Client: The target is a cytoplasmic protein from Salmonella enterica: MKIEYQEGGAESRLVITSGFLWWRKHIRLVDEILLRVPELRAVSEGFFIVTTTVSGFAADVLQAEMIVEGLGYKVMNAEMIHNSCMEADK

The starting minibinder is: SMDEAEISLRVFRRAVEAIKERGAEDRREMERVAREAARRLLRENGYLEEPDEEGLQMLIELAVEQVLEEAAQ

Predicted starting complex, target first:
């Protein structure tokens, strides 16, 4: 399962990606987020690769990030992904 | 190790291939062959976390249906 935080202008997003073989774990996480932060919206796409985009106001999305981090998930952003690529190259 | 999203697609494809290679025609035998091939591929790619049984069963059923559809053509 991969979780990425994306800061946006009007809205921010938490993008959750999993393989279909782990779809129940994926859905349970999304449901937990929406239960605890009901202001957010979730849109899911794909079959073998399931991607759920959780979106809303930045404060609400940051609350969702804290929830998933509290459950033990690592949340990535563009800067963290970029630094990881640079480190691998060195 | 292979990304879990990519491995889910690879498991489906391998399951279809395994049924065809064995020439299984009975649905229960197709499912057994497909499940064995799926679990072997997961072990070979170092997946320690067991997949959801419902997710695995759905992929196996899709693989069986694809083989049956191809055989009916």
């Amino acid at each position: 399962m991969k979780i990425e935080y994306q800061e946006g202008g009007a809205e921010s997003r938490l993008v959750i990606t999993s393989g279909f073989l782990w779809w129940r774990k994926h859905i349970r996480l999304v449901d937990e987020i929406l239960l605890r932060v009901p202001e957010l919206r979730a849109v899911s796409e794909g079959f073998f690769i399931v991607t759920t985009t959780v979106s809303g106001f930045a404060a609400d999305v940051l609350q969702a990030e804290m929830i998933v981090e509290g459950l033990g998930y690592k949340v990535m952003n563009a800067e963290m992904i970029h630094n990881s690529c640079m480190e691998a190259d060195k | 190790s292979m990304d879990e999203a990519e491995i889910s697609l690879r498991v489906f494809r391998r399951a279809v291939e395994a049924i065809k290679e064995r020439g299984a025609e009975d649905r229960r035998e197709m499912e057994r062959v497909a499940r064995e091939a799926a679990r072997r591929l997961l072990r070979e790619n170092g997946y320690l976390e067991e997949p959801d049984e419902e997710g695995l069963q759905m992929l196996i059923e899709l693989a069986v249906e694809q083989v049956l559809e191809e055989a009916a053509q």

Consultant: Every structure and binding outcome here is computed, not measured.

Client: In the binder's first helix, L9 rests against target F48. Is the L9V variant predicted to outperform the starting design?

Consultant: No, they come out about level. Valine still reaches F48, so the shorter side chain seems sufficient. The start remains the current lead.

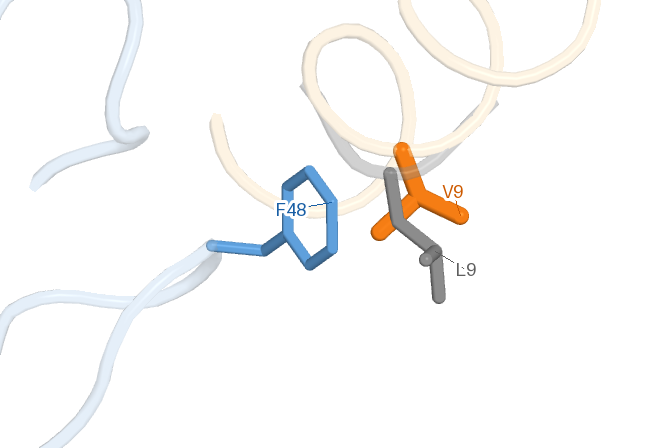
L9V beside target F48, with the old side chain gray, the new one orange and target residues blue. Dashes in these pictures mark polar contacts in a single prediction; the text follows the consensus of the predictions, so the two can differ.

Client: G55, in the third helix, only grazes target F20, L21 and W23. Is G55A predicted to bind more strongly?

Consultant: Yes, and it becomes the current lead. Alanine packs against target F20 and L21, while binder E49 and E50 gain backbone hydrogen bonds to target W22. The methyl group probably fills a small gap and steadies the helix.

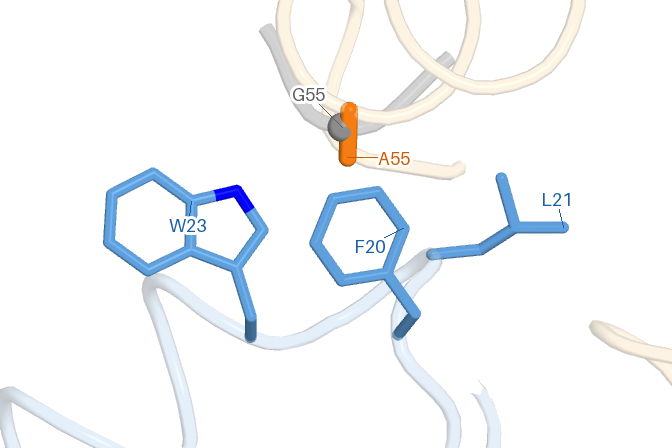
G55A with target F20, L21 and W23.

Client: V11, in the first helix, touches target L21; L59, in the third, touches target F20, L21, F47 and F48. What do V11L and L59Y do together?

Consultant: Predicted binding falls sharply, and no reliable bound arrangement emerges. The larger side chains may crowd the interface, but neither can be blamed individually.

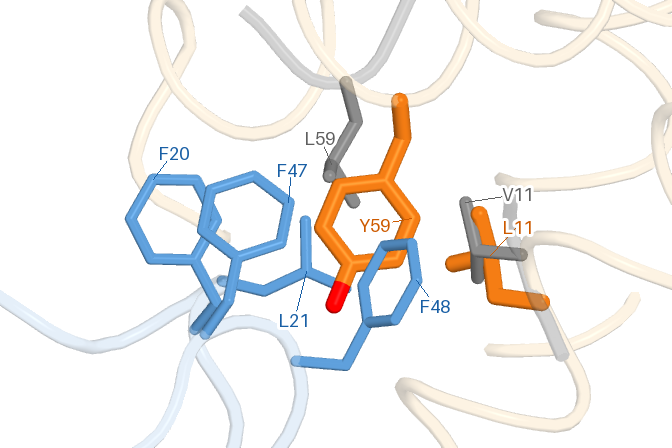
V11L and L59Y with target F20, L21, F47 and F48.

Client: Loop residue D52 shares a backbone hydrogen bond with target L21, and lies against target R24 in a salt bridge. Does D52I beat the current lead?

Consultant: No, it is predicted to underperform. Isoleucine hardly reaches L21 and loses both bonds. An uncharged, branched side chain seems ill-suited beside this arginine.

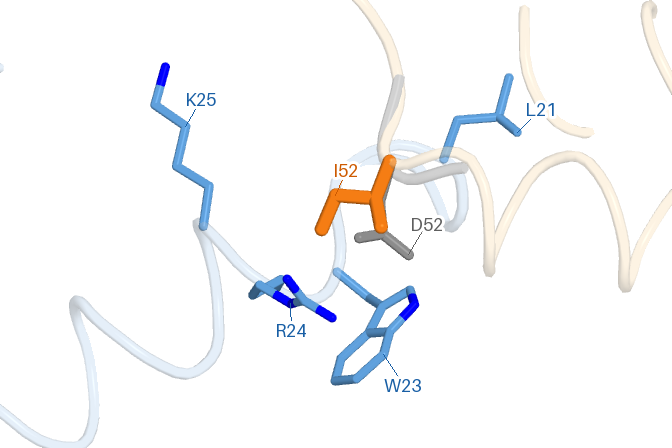
D52I with target L21, W23, R24 and K25.

Client: F12, in the first helix, packs against target F48. Should F12M bind more strongly?

Consultant: No, modelled binding is weaker. Methionine keeps the contact, but a flexible chain may match F48 less well than another aromatic ring.

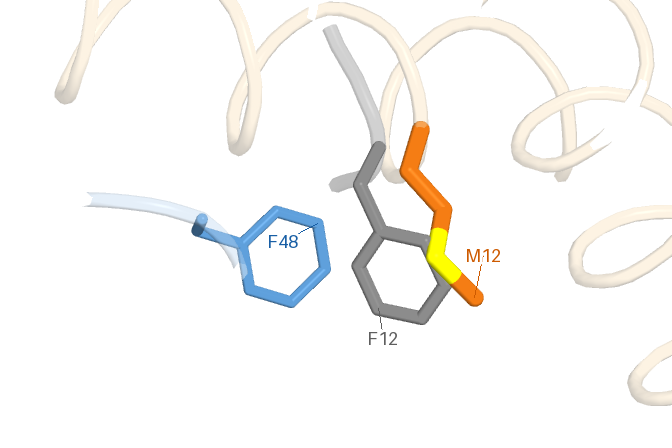
F12M beside target F48.

Client: Back to D52, the partner of target L21 and R24. How does D52Q affect binding?

Consultant: Predicted strength decreases. Glutamine keeps the L21 bond, touches target W22 and R24, and hydrogen-bonds to the backbone of target W23 and R24. However, the salt bridge goes, as do the bonds from binder E49 and E50 to W22. Both replacements remove the negative charge, suggesting that it matters.

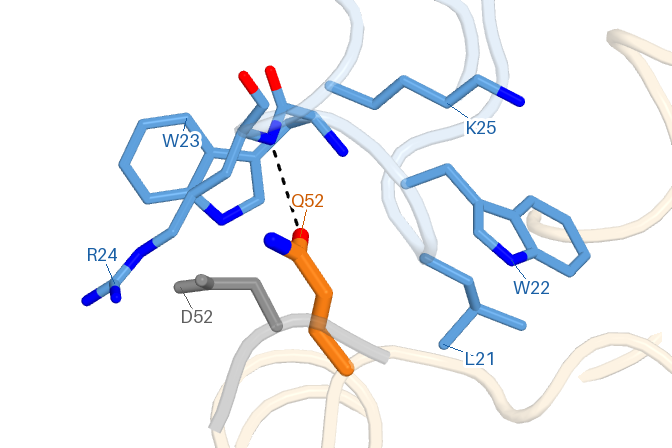
D52Q with target L21, W22, W23, R24 and K25.

Client: Does F12L, replacing the ring that meets target F48, outperform the current lead?

Consultant: No, the prediction is worse. Leucine touches F48 too, so the contacts alone don't explain it. As with methionine, I suspect the flat ring is missed.

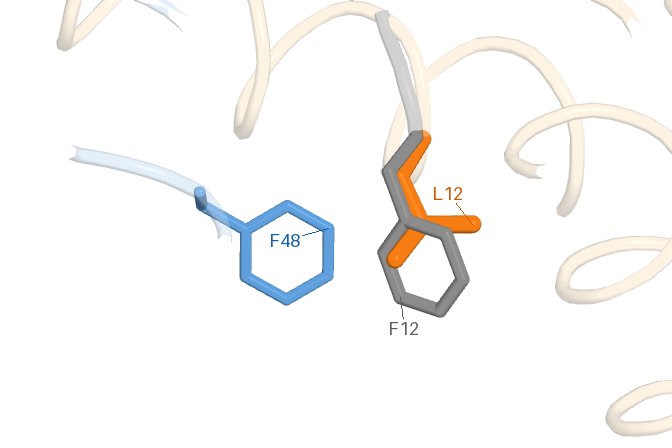
F12L beside target F48.

Client: Loop residue A5 touches target I49, and third-helix L62 touches target F47. Is A5L with L62M expected to bind more strongly?

Consultant: Yes, and this variant becomes the current lead. L5 reaches target T17 and S18 as well as I49, while M62 stays on F47. Wider coverage of the target's strands may help, though this comparison cannot separate the mutations.

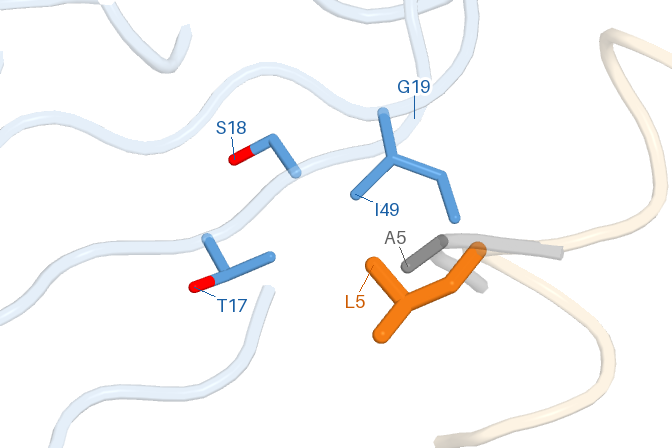
A5L with target T17, S18, G19 and I49.

Client: M62 now lies against target F47. What is the impact of M62W?

Consultant: Computed binding weakens. Tryptophan touches target F20 as well as F47, but binder L59 loses F47. The bulky ring may displace a useful neighbor.

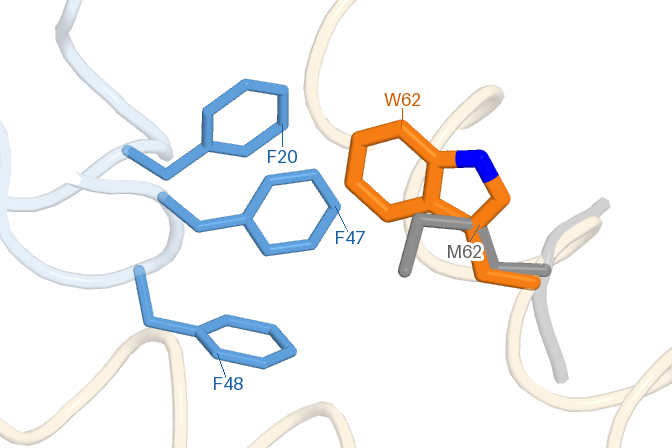
M62W with target F20, F47 and F48.

Client: F12 still meets target F48. With L5 and M62 in place, does F12L outperform the current lead?

Consultant: No, it is predicted to be far worse. Leucine again keeps the contact, which leaves the size of the drop unexplained, but a preference for phenylalanine appears in both backgrounds.

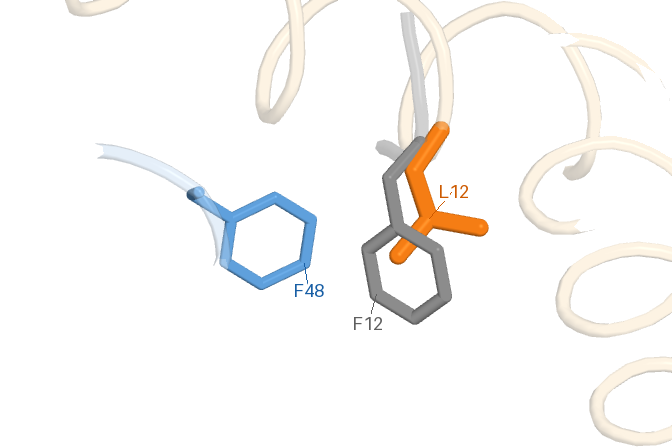
F12L beside target F48, in the design carrying L5 and M62.

Client: L5 covers target T17, S18 and I49. Does the reversion L5A bind more strongly?

Consultant: No, it appears weaker in the prediction. Alanine retains only I49. Since M62 is unchanged, this isolates a benefit from leucine, probably its longer reach.

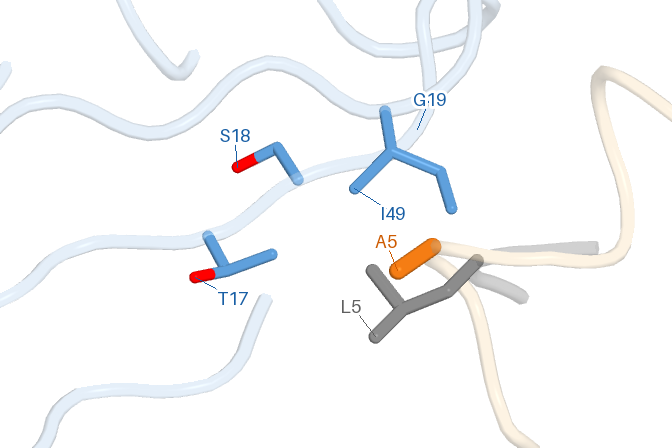
L5A with target T17, S18, G19 and I49.

Client: S8, in the first helix, nestles against target F20 and L21 and hydrogen-bonds to their backbone. What does S8F do?

Consultant: Expected binding drops steeply. Phenylalanine loses those bonds and lies against target F48 instead. Binder L5 also leaves target T17 and S18, and binder I7 leaves target W22. A large ring without a hydroxyl probably cannot fit where serine grips the loop.

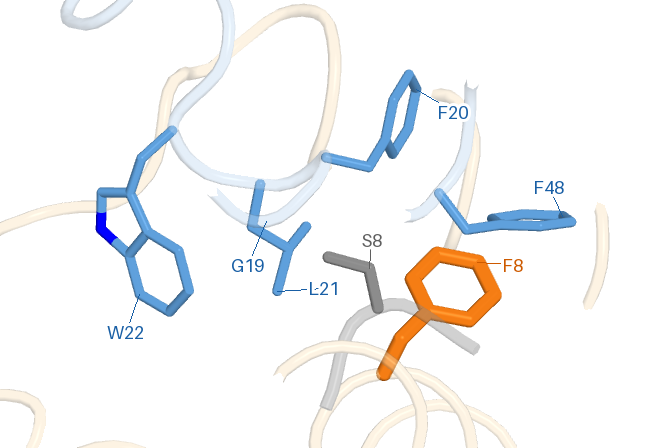
S8F with target G19, F20, L21, W22 and F48.

Client: L5 touches target T17, S18 and I49, and A55 touches target F20 and L21. Does L5A with A55S beat the current lead?

Consultant: No, it is predicted to underperform. A5 keeps only I49, S55 keeps only L21, and binder L59 loses target F47 and F48. Serine may be too polar here, but L5A alone already hurts, so serine's effect is uncertain.

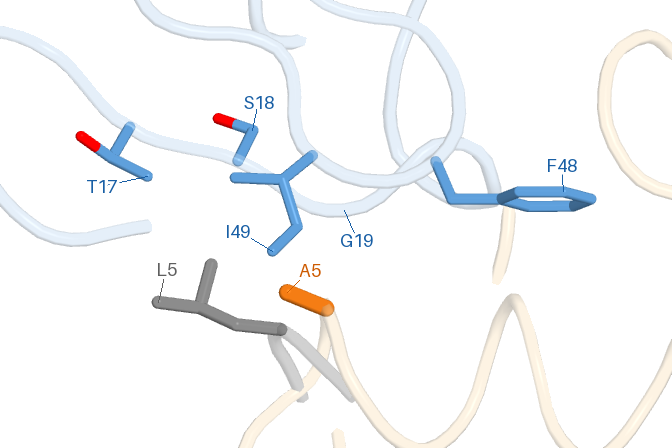
L5A with target T17, S18, G19, F48 and I49.

Client: L59 spans target F20, L21, F47 and F48. Is L59V predicted to bind more strongly?

Consultant: No, more weakly. Valine retains only F20, although binder M62 picks up F48. It seems too short to bridge this hydrophobic cluster.

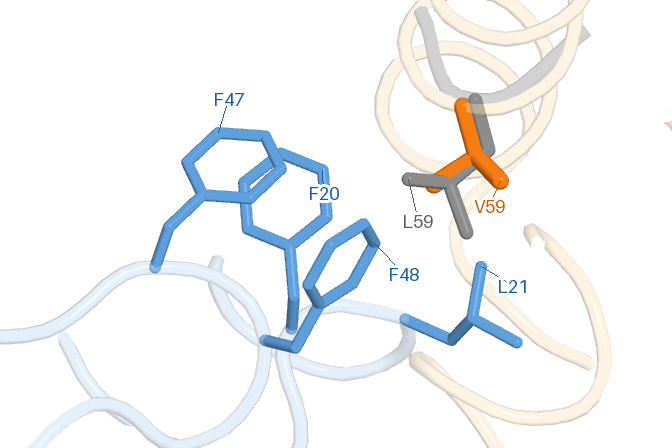
L59V with target F20, L21, F47 and F48.

Client: E54, early in the third helix, forms a salt bridge with target R24. How does E54P affect binding?

Consultant: Predicted strength decreases. Proline makes no lasting target contact. Losing the charge pair is a likely cause, though proline may also alter the helix's start.

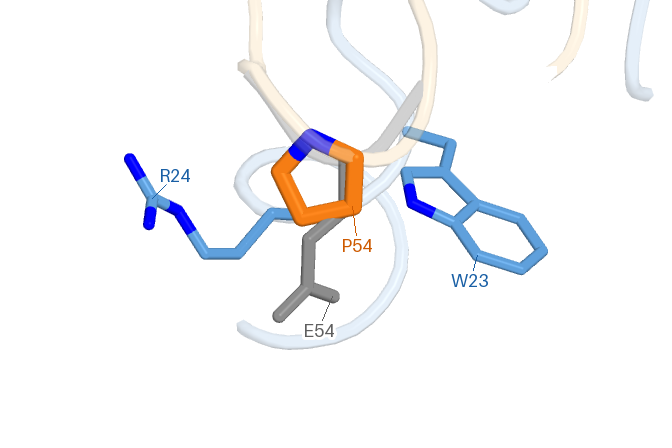
E54P with target W23 and R24.

Client: Loop residue P51 rests on target L21. Does P51V outperform the current lead?

Consultant: Yes, it is predicted to, and it takes over. Valine touches both L21 and target W22, and binder E50 trades its backbone bond to W22 for packing. Binder E49 loses its salt bridge to target K25, and binder L5 leaves target I49. Better hydrophobic cover of W22 plausibly outweighs those losses.

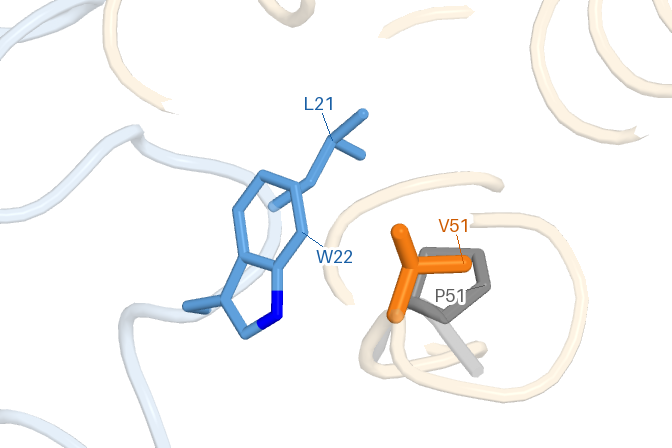
P51V with target L21 and W22.

Client: Which design is best overall?

Consultant: That variant, carrying A5L, P51V, G55A and L62M. It has a confidently modelled interface and is predicted to bind far better than the start.

Its sequence is: SMDELEISLRVFRRAVEAIKERGAEDRREMERVAREAARRLLRENGYLEEVDEEALQMLIEMAVEQVLEEAAQ

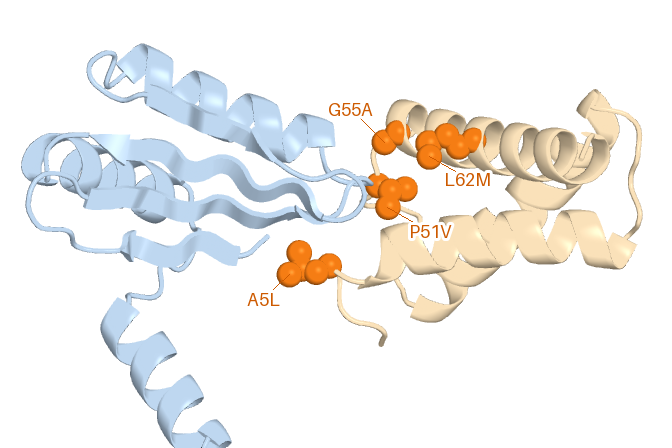
The final complex, with the target pale blue, the binder pale orange and side chains that differ from the start as orange spheres.

Client: What does this target want from a binder?

Consultant: The predictions favor a close hydrophobic fit around two target loops, F20 to W22 and F47 to F48. On the binder, that means leucine at 59 bridging both, phenylalanine at 12 against F48, alanine at 55 against F20 and L21, and valine at 51 against L21 and W22. Leucine at 5 extends the interface to target T17 and S18. Position 9 accepts leucine or valine, and methionine fares better than tryptophan at 62.

Among polar residues, they favor serine at 8, bonding to the target backbone, and acidic residues at 52 and 54 near target R24, although the final model shows neither salt bridge. They argue against large rings at 8 or 62, shortening 5 or 59, losing the ring at 12, removing either acid, and combining V11L with L59Y.